Mutating a minibinder against Endonuclease V

The surface covered by this 87-residue minibinder consisted of a β-strand, the loops around it and one face of a helix in Endonuclease V, from Opisthokonta. All structures and binding effects described here were predicted by computation, and none was measured.

Target sequence, possibly a single domain of the protein: MDAPSEELLLQWQREQFLLRERVKEEDTEEWQRHPDFCGLKRVGGVDLSFIKGDDIHACAHLVVLSYPHMQLLHEDFKMVTLKAPYVAGFLGFREAPPLLQTLEKLKNELPDLMPQVLFVDGNGLFHSRECGLACHLGVQADLPCVGVAKNLLHLDGVVKSDEHQSQSSSKPVYVSVGHRISLATAVSLTHRCCLYRVPEPIRQADLRSREYLRSHILAPDVS

Starting binder: MKFYLEAPLWENKETGKANLMGTLYRVKDDGGDDEPIGYVILIFDLEDIEKLSKKELIKFLKDLLKDALPDEEPEFEIEEPIKIIED

Folding the sequences together gives this model.
């Protein structure tokens, strides 16, 4: 995939500025104003999974879970061809289009299952131009969105001994506003959705997309 | 661009866990109030840090948080016991 021109990067910065102006950093839904989130019934998670060494093909995956019980209500996955190169700080131009298509498909086919809030694997406002993937997607989909960034590679840092880190390594999670939610509400909701160290919708989207790639692309297994 | 983290390191020897959870602030270049831009959640085993000196612990936390930043961000450093300052 070709590197973007300097002109394209300037265009993308302008687009991020316009998207950022549309971000709402406040609670816009009634359920967000209740201490127990009364009225929240469906939470969603999205993720892209890549084949190692392949920066063009990915699996776009959407899960919708019930709240508060975290039971699977819907999932959809689709192999997609990415049209934009990876550029740090411009992830939304690469990743938001296929994720938006997945959300639009659900809206058209099963609108009663649309999530009332979306957890996005990536940052929102915690971004150099305050327009990370969660902002980009949240504005375009017009959904409350929380950005949850988890980079699992950092735990092999210099503080460990020269030998292998123990199996119980921990990883930081960064939460930021995407769209139509306050930071305080996003943090509270994230805590309530975590059965493990990350919000369950993101965890399920990640696990299920990796399993799909393993079973359908890399090593399909009919038994 | 500079960020800092306001979060205590909380240790519980009965559970064997430690946590670092708190608000990430962006330092305003124009002298305005710092704005909350995110939240960090880190929970780990006390076993991973109990053999570290205080200096090694501070470096471990700084490196962990710095390396964990998404690939979209400025570098930052922790300069105070619970603050992270980013360029």
């Amino acid at each position: 995939m070709d590197a973007p021109s300097e002109e394209l990067l300037l265009q993308w910065q302008r687009e991020q500025f316009l998207l950022r102006e549309r971000v709402k950093e406040e609670d816009t839904e009634e359920w967000q104003r209740h201490p127990d989130f009364c009225g929240l019934k469906r939470v969603g998670g999205v993720d892209l999974s890549f084949i190692k060494g392949d920066d063009i093909h990915a699996c776009a995956h959407l899960v919708v879970l019930s709240y508060p019980h975290m039971q699977l209500l819907h999932e959809d996955f689709k192999m997609v061809t990415l049209k934009a190169p990876y550029v740090a700080g411009f992830l939304g131009f690469r990743e938001a289009p296929p994720l938006l298509q997945t959300l639009e498909k659900l809206k058209n086919e099963l609108p009663d299952l649309m999530p009332q809030v979306l957890f996005v694997d990536g940052n929102g406002l915690f971004h150099s131009r305050e327009c990370g993937l969660a902002c980009h997607l949240g504005v375009q989909a017009d959904l409350p969105c929380v950005g949850v960034a988890k980079n699992l590679l950092h735990l092999d840092g210099v503080v460990k001994s020269d030998e292998h880190q123990s199996q119980s390594s921990s990883k930081p999670v960064y939460v930021s506003v995407g769209h139509r939610i306050s930071l305080a509400t996003a943090v509270s909701l994230t805590h309530r959705c975590c059965l493990y160290r990350v919000p369950e919708p993101i965890r399920q989207a990640d696990l299920r997309s990796r399993e799909y790639l393993r079973s359908h692309i890399l090593a399909p297994d009919v038994s | 661009m500079k960020f800092y983290l306001e979060a205590p390191l909380w240790e519980n020897k009965e559970t064997g866990k430690a946590n670092l959870m708190g608000t990430l602030y962006r330092v305003k270049d124009d002298g305005g109030d710092d704005e909350p831009i995110g939240y960090v959640i880190l929970i780990f085993d006390l076993e991973d840090i109990e053999k570290l000196s205080k200096k090694e612990l501070i470096k471990f936390l700084k490196d962990l948080l710095k390396d964990a930043l998404p690939d979209e961000e400025p570098e930052f450093e922790i300069e105070e016991p619970i603050k992270i300052i980013e360029d």

At the start, the binder's fourth strand paired with the target's strand through backbone hydrogen bonds, from Y39 to target V175 and from I41 to target V173. Binder F3, L24 and I37 gathered around target F126. Each trial mutated the best design so far, called the template, and was compared with it.

Trial 1 was K51N+F60Y+L64K+E72K. Loop residue K51 and helix residue F60 had no steady contact with the target. L64, in the helix, lay against target P172, and E72, in a loop, hydrogen-bonded to target H127. The set was predicted to improve binding and became the template. K64 hydrogen-bonded to target S170, while K72 rested on target L91, formed a salt bridge with E95 and hydrogen-bonded to the D121 backbone. N51 and Y60 stayed out of contact. The lysines' new polar partners may explain the gain, though no mutation was tested alone.

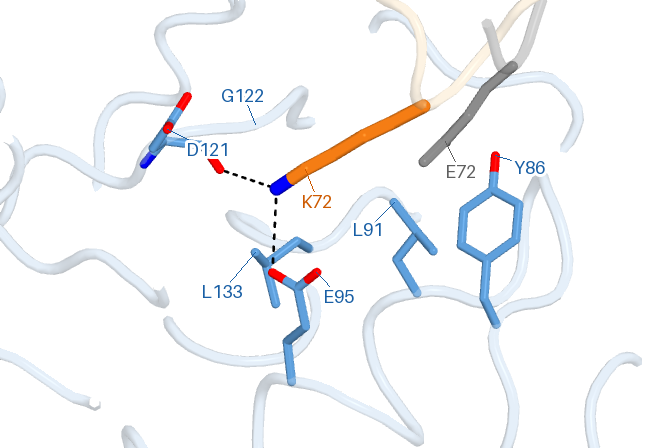
E72K near target L91, E95 and D121, with the old side chain in gray, the new one in orange and target residues in blue. In every panel, a dashed line is a polar contact in that particular model; the text goes by what most predictions agree on, which may be fewer bonds.

Trial 2 tried L65I+D67K+K72Y. Helix residue L65 touched target P172 and made a backbone hydrogen bond to Y174, loop residue D67 had a backbone hydrogen bond with target N151, and K72 held its salt bridge. A large loss was predicted, and the variant could not be placed reliably on the target. Tyrosine cannot replace lysine's charge, which may have contributed.

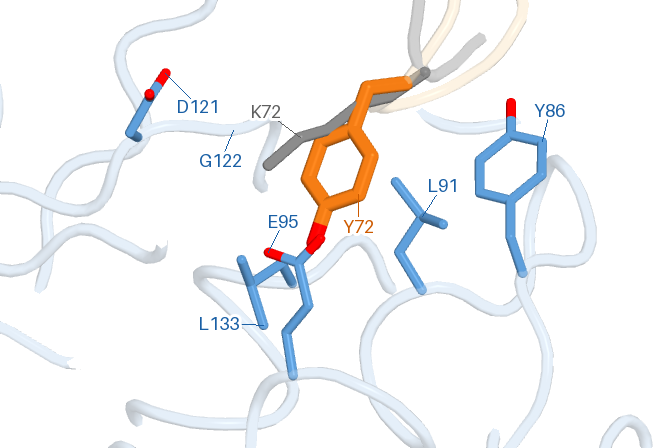
K72Y with target Y86, L91, E95 and D121.

Trial 3 combined L42K+D71K+K72F+F76Y. Strand residue L42 lay against target K171 and P172. In the loop, D71 had a backbone hydrogen bond with target Y86, K72 paired with target E95, and F76 covered target F126, H127 and S128. These mutations were predicted to impair binding severely, leaving the binding mode uncertain. Possible causes included the removal of the salt bridge and a new positive charge beside target K171.

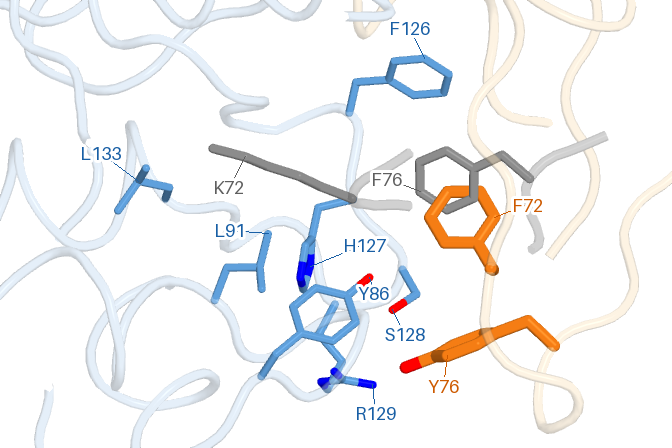
K72F and F76Y with target L91, F126, H127 and S128.

Trial 4 made the single mutation I41S. Besides pairing with target V173, this strand isoleucine leaned on H191 in the target's helix. Serine was predicted to diminish binding. The backbone pairing survived but the H191 contact disappeared, suggesting that a small polar side chain left useful surface uncovered.

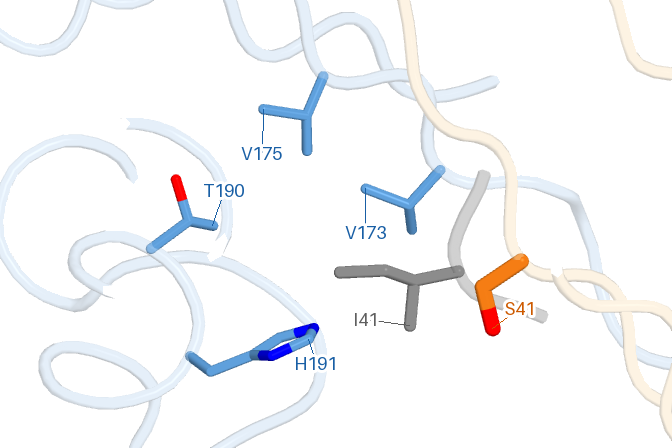
I41S with target V173, T190 and H191.

Trial 5 was I43T+K64T+A68Q+I78Y. Strand residue I43 grazed target S169 and S170, and K64 hydrogen-bonded to S170. Loop residues A68 and I78 touched the target at K171 and P172, and at Y174, respectively. The outcome was a large predicted loss, with no dependable model of the complex. Threonine may have been too short to reach S170 from position 64, or the larger residues at 68 and 78 may have crowded the interface.

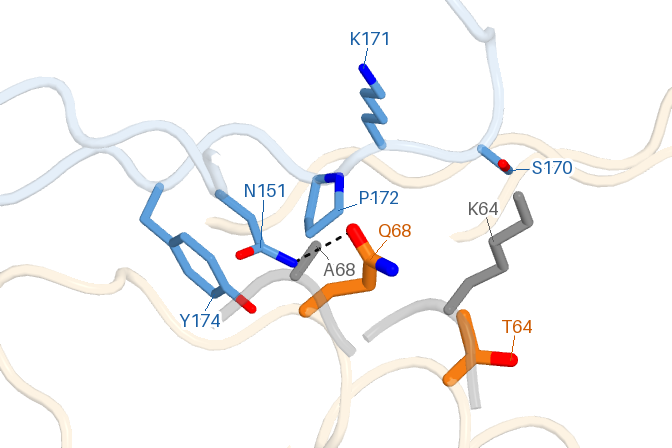
A68Q and K64T with target S170, K171, P172 and Y174.

Trial 6 tested F3Y+M21A+R26E+F76Q. In the binder's sheet, F3 touched target F126, M21 brushed target H191, and R26 formed a salt bridge with target E130. F76 lay across the target's F126 loop. Predicted binding fell sharply, and no clear docking emerged. Glutamate at 26 would be expected to repel E130, and the other mutations reduced nonpolar character, so several causes were plausible.

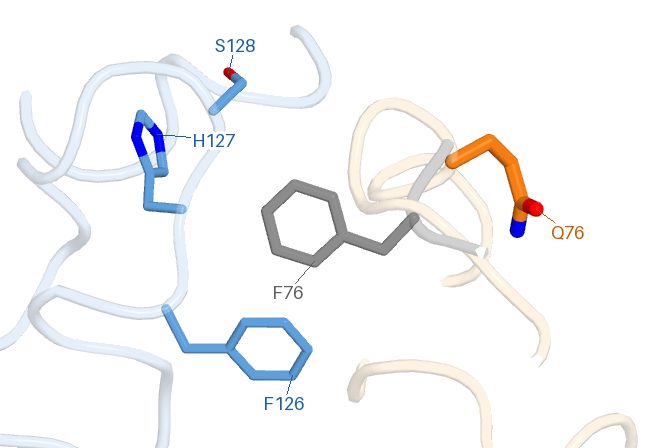
F76Q with target F126, H127 and S128.

Trial 7 returned to the isoleucine that touched target H191, with I41Q. This mutation was predicted to impair binding. Like serine, glutamine kept the backbone pairing with target V173 and lost the H191 contact. Since a short and a longer polar residue both fared worse, the position probably benefited from isoleucine's nonpolar, β-branched side chain, a shape that also suits strands.

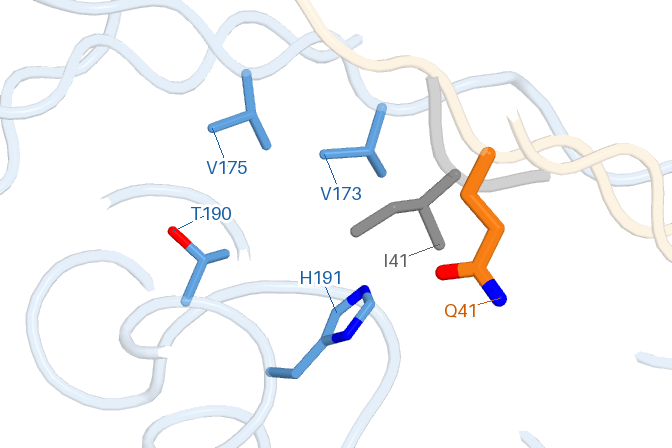
I41Q with target V173, T190 and H191.

Trial 8 brought together Y39Q+L65I+A68Q+F76L. Y39 paired with target V175 and rested on V187. L65 contacted target P172 and Y174, A68 touched target K171 and P172, and F76 covered the target's F126 loop. The result was a predicted loss. Q39 kept its contacts and added a hydrogen bond to target H191, Q68 made backbone hydrogen bonds with target N151 and Y174, and L76 retained the same neighbors. I65, however, only skimmed Y174. The added hydrogen bonds may not have made up for poorer packing at 65 and the removal of two aromatic rings.

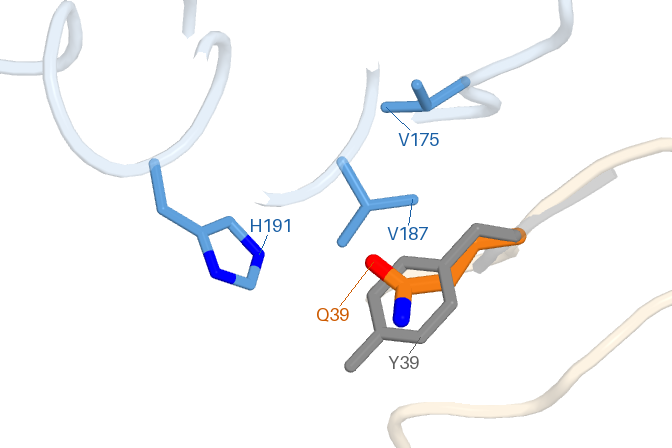
Y39Q with target V175, V187 and H191.

Trial 9 was L24E+E75R+F76W. Strand residue L24 and loop residue F76 both touched target F126, while E75 just reached target A88. The trio was predicted to diminish binding greatly, and the binder's position became uncertain. A carboxylate is a poor partner for a phenylalanine ring, and tryptophan may have been too bulky nearby.

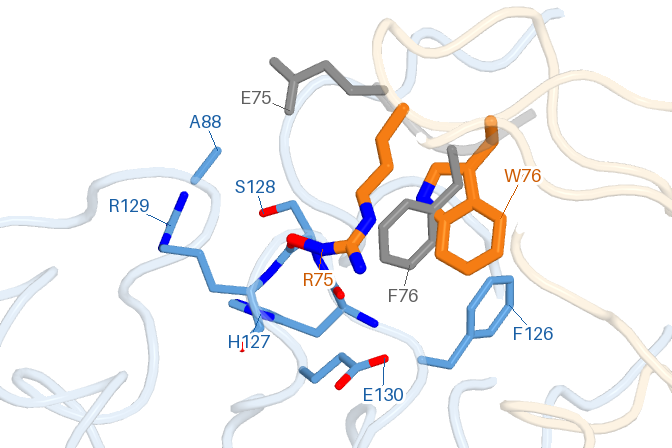
E75R and F76W with target A88, F126, H127 and S128.

Trial 10 altered the pairing strand with E35Q+P36L+Y39R. E35 sat near the like charges of target E25 and E130, P36 grazed target L183, and Y39 lay on target V187. A large predicted loss followed, without a trustworthy bound structure. Any relief of repulsion at 35 may have been outweighed by placing a charged arginine over the target's nonpolar helix face.

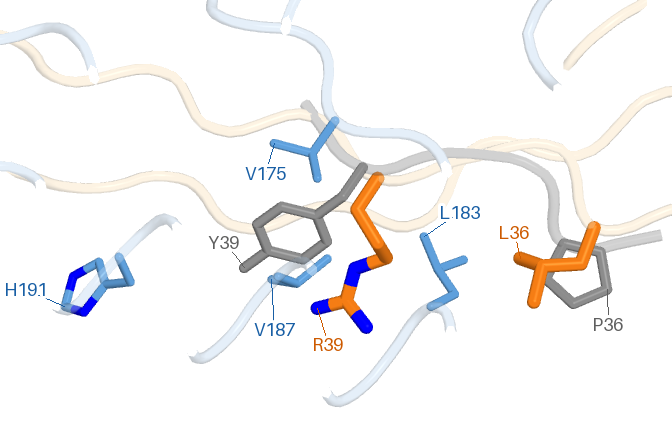
Y39R and P36L with target V175, L183, V187 and H191.

Trial 11 tried E35N+V40I+D71Y. E35 faced the same acidic target residues, its strand neighbor V40 touched target Y174, and D71 had its backbone hydrogen bond with target Y86. The combination was predicted to impair binding badly and gave no convincing placement. The earlier contacts did not reveal which mutation was responsible.

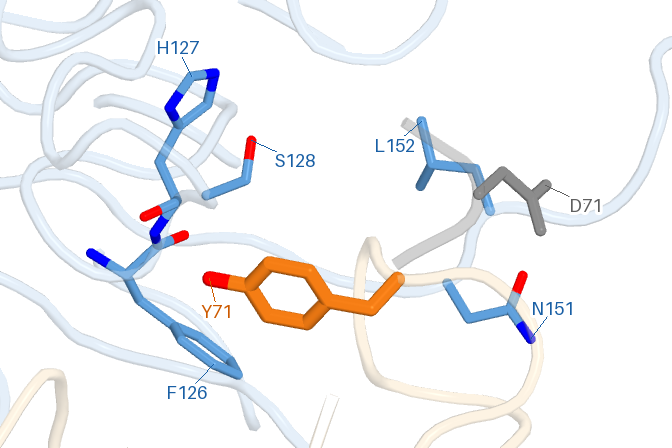
D71Y with target F126, H127, N151 and L152.

Trial 12 changed three loop residues through D67E+P70R+F76I. D67 had a backbone hydrogen bond with target N151, P70 nestled against target A149 and Y174, and F76 covered the target's F126 loop. The predicted loss was large, and the complex could not be modelled with confidence. Replacing a rigid proline with a long, charged arginine might have disturbed both loop shape and packing.

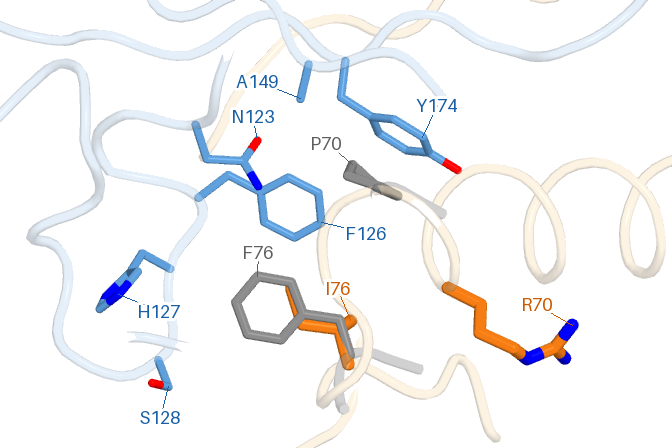
F76I and P70R with target F126, H127, A149 and Y174.

Trial 13 was G38N+Y39F+K64R+P70V. Strand residue G38 lightly touched target V175, S176 and L183, next to the Y39 pairing. K64 bonded to target S170, and P70 lay on target A149 and Y174. Together the mutations were predicted to diminish binding steeply, with no settled binding mode. There may have been little room for a side chain at 38, although that mutation was not isolated.

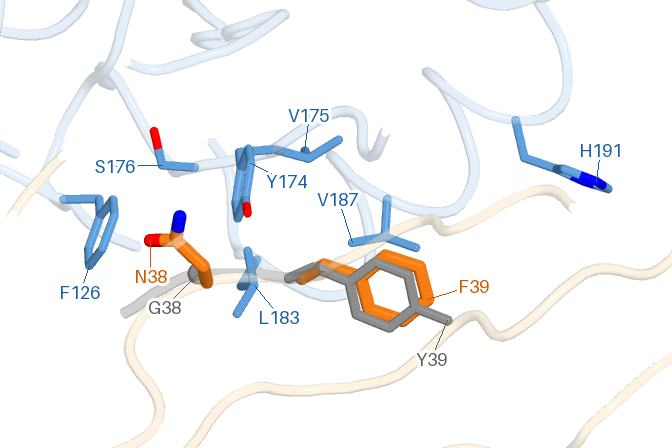
Y39F and G38N with target V175, S176, L183 and V187.

Trial 14 made the single mutation L42F, at the strand position lying against target K171 and P172. Phenylalanine was predicted to boost binding, and the variant became the template. F42 kept both partners, probably offering a broader surface to the proline ring and the nonpolar stem of the lysine. Elsewhere, binder D45 gained a hydrogen bond to target S168, K64 reached target P172 and L69 reached target F126. A few contacts lapsed, including the bond from K72 to target D121.

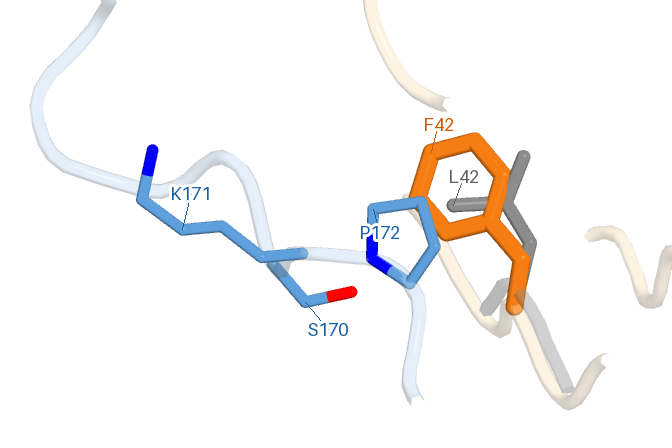
L42F with target S170, K171 and P172.

Trial 15 tested A68D, replacing a loop alanine that touched target P172. Aspartate was predicted to impair binding. It still touched P172, but the three contacts just gained by binder D45, K64 and L69 were lost. A charge against the proline may have shifted the loop unfavorably in this template.

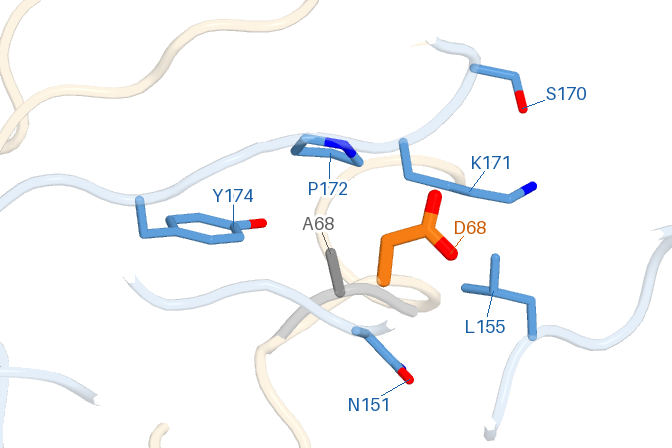
A68D with target N151, K171, P172 and Y174.

Trial 16 combined I41Y+L65V+D71Y+F76N. I41 touched target H191, L65 contacted target P172 and Y174, D71 brushed target Y86 and A88, and F76 covered the target's F126 loop. The prediction was a large loss, with the binder no longer reliably positioned. Three nonpolar contact residues changed size or polarity at once, which probably disrupted the fit.

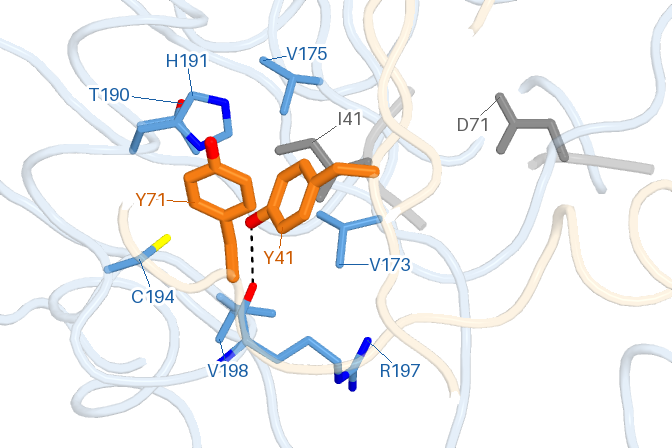
I41Y and D71Y with target V173, T190, H191 and C194.

Trial 17 was L24I+I43K+A68D. L24 touched target F126 and Y174, I43 made a backbone hydrogen bond to target S170, and A68 touched target P172. This set gave a predicted gain and became the template. I24 and K43 kept their predecessors' contacts, while D68 now only grazed target N151. The contacts of D45 with target S168 and of K64 with target P172 were lost. Because A68D alone had been a predicted loss, the benefit presumably came from L24I, I43K or their interplay with it. The contacts offered no clear explanation.

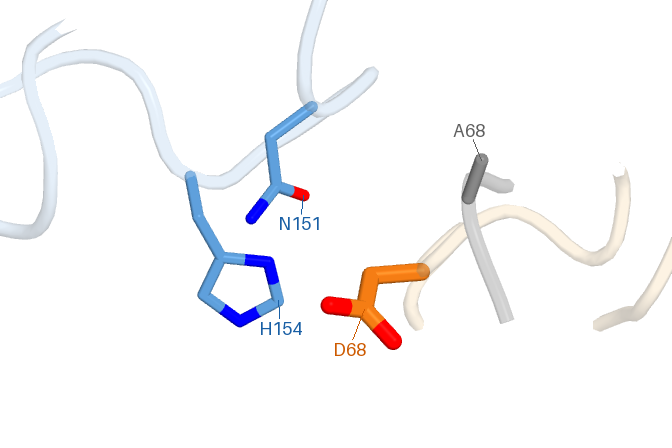
A68D with target N151 and H154.

The design from trial 17 was the best overall, with a confidently modelled interface and a large predicted gain over the start. It carried L24I+L42F+I43K+K51N+F60Y+L64K+A68D+E72K.

Final binder: MKFYLEAPLWENKETGKANLMGTIYRVKDDGGDDEPIGYVIFKFDLEDIENLSKKELIKYLKDKLKDDLPDKEPEFEIEEPIKIIED

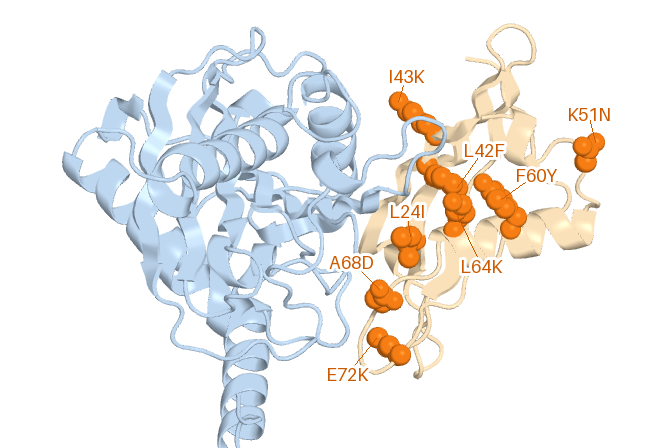
The final complex, with the target in pale blue, the binder in pale orange and side chains that differ from the start as orange spheres.

For this target, the predictions favored a binder strand that paired with target V175 and V173 through positions 39 and 41, with a further backbone hydrogen bond from 43 to S170. Along it, they favored isoleucine over serine or glutamine at 41, against target H191, and phenylalanine over leucine at 42, against target K171 and P172. The best design also kept Y39 on target V187, V40 and L65 on target Y174, nonpolar F3, I24 and I37 around target F126, and positive R26 opposite target E130. Lysines at 64 and 72 arrived with a predicted gain but were not part of the final core interface.

The predictions argued most directly against those polar residues at 41 and against A68D on its own. Evidence from combined mutations also cautioned, less firmly, against charges on the nonpolar patches, reversing the charge at 26, and replacing G38, L65, P70 or F76.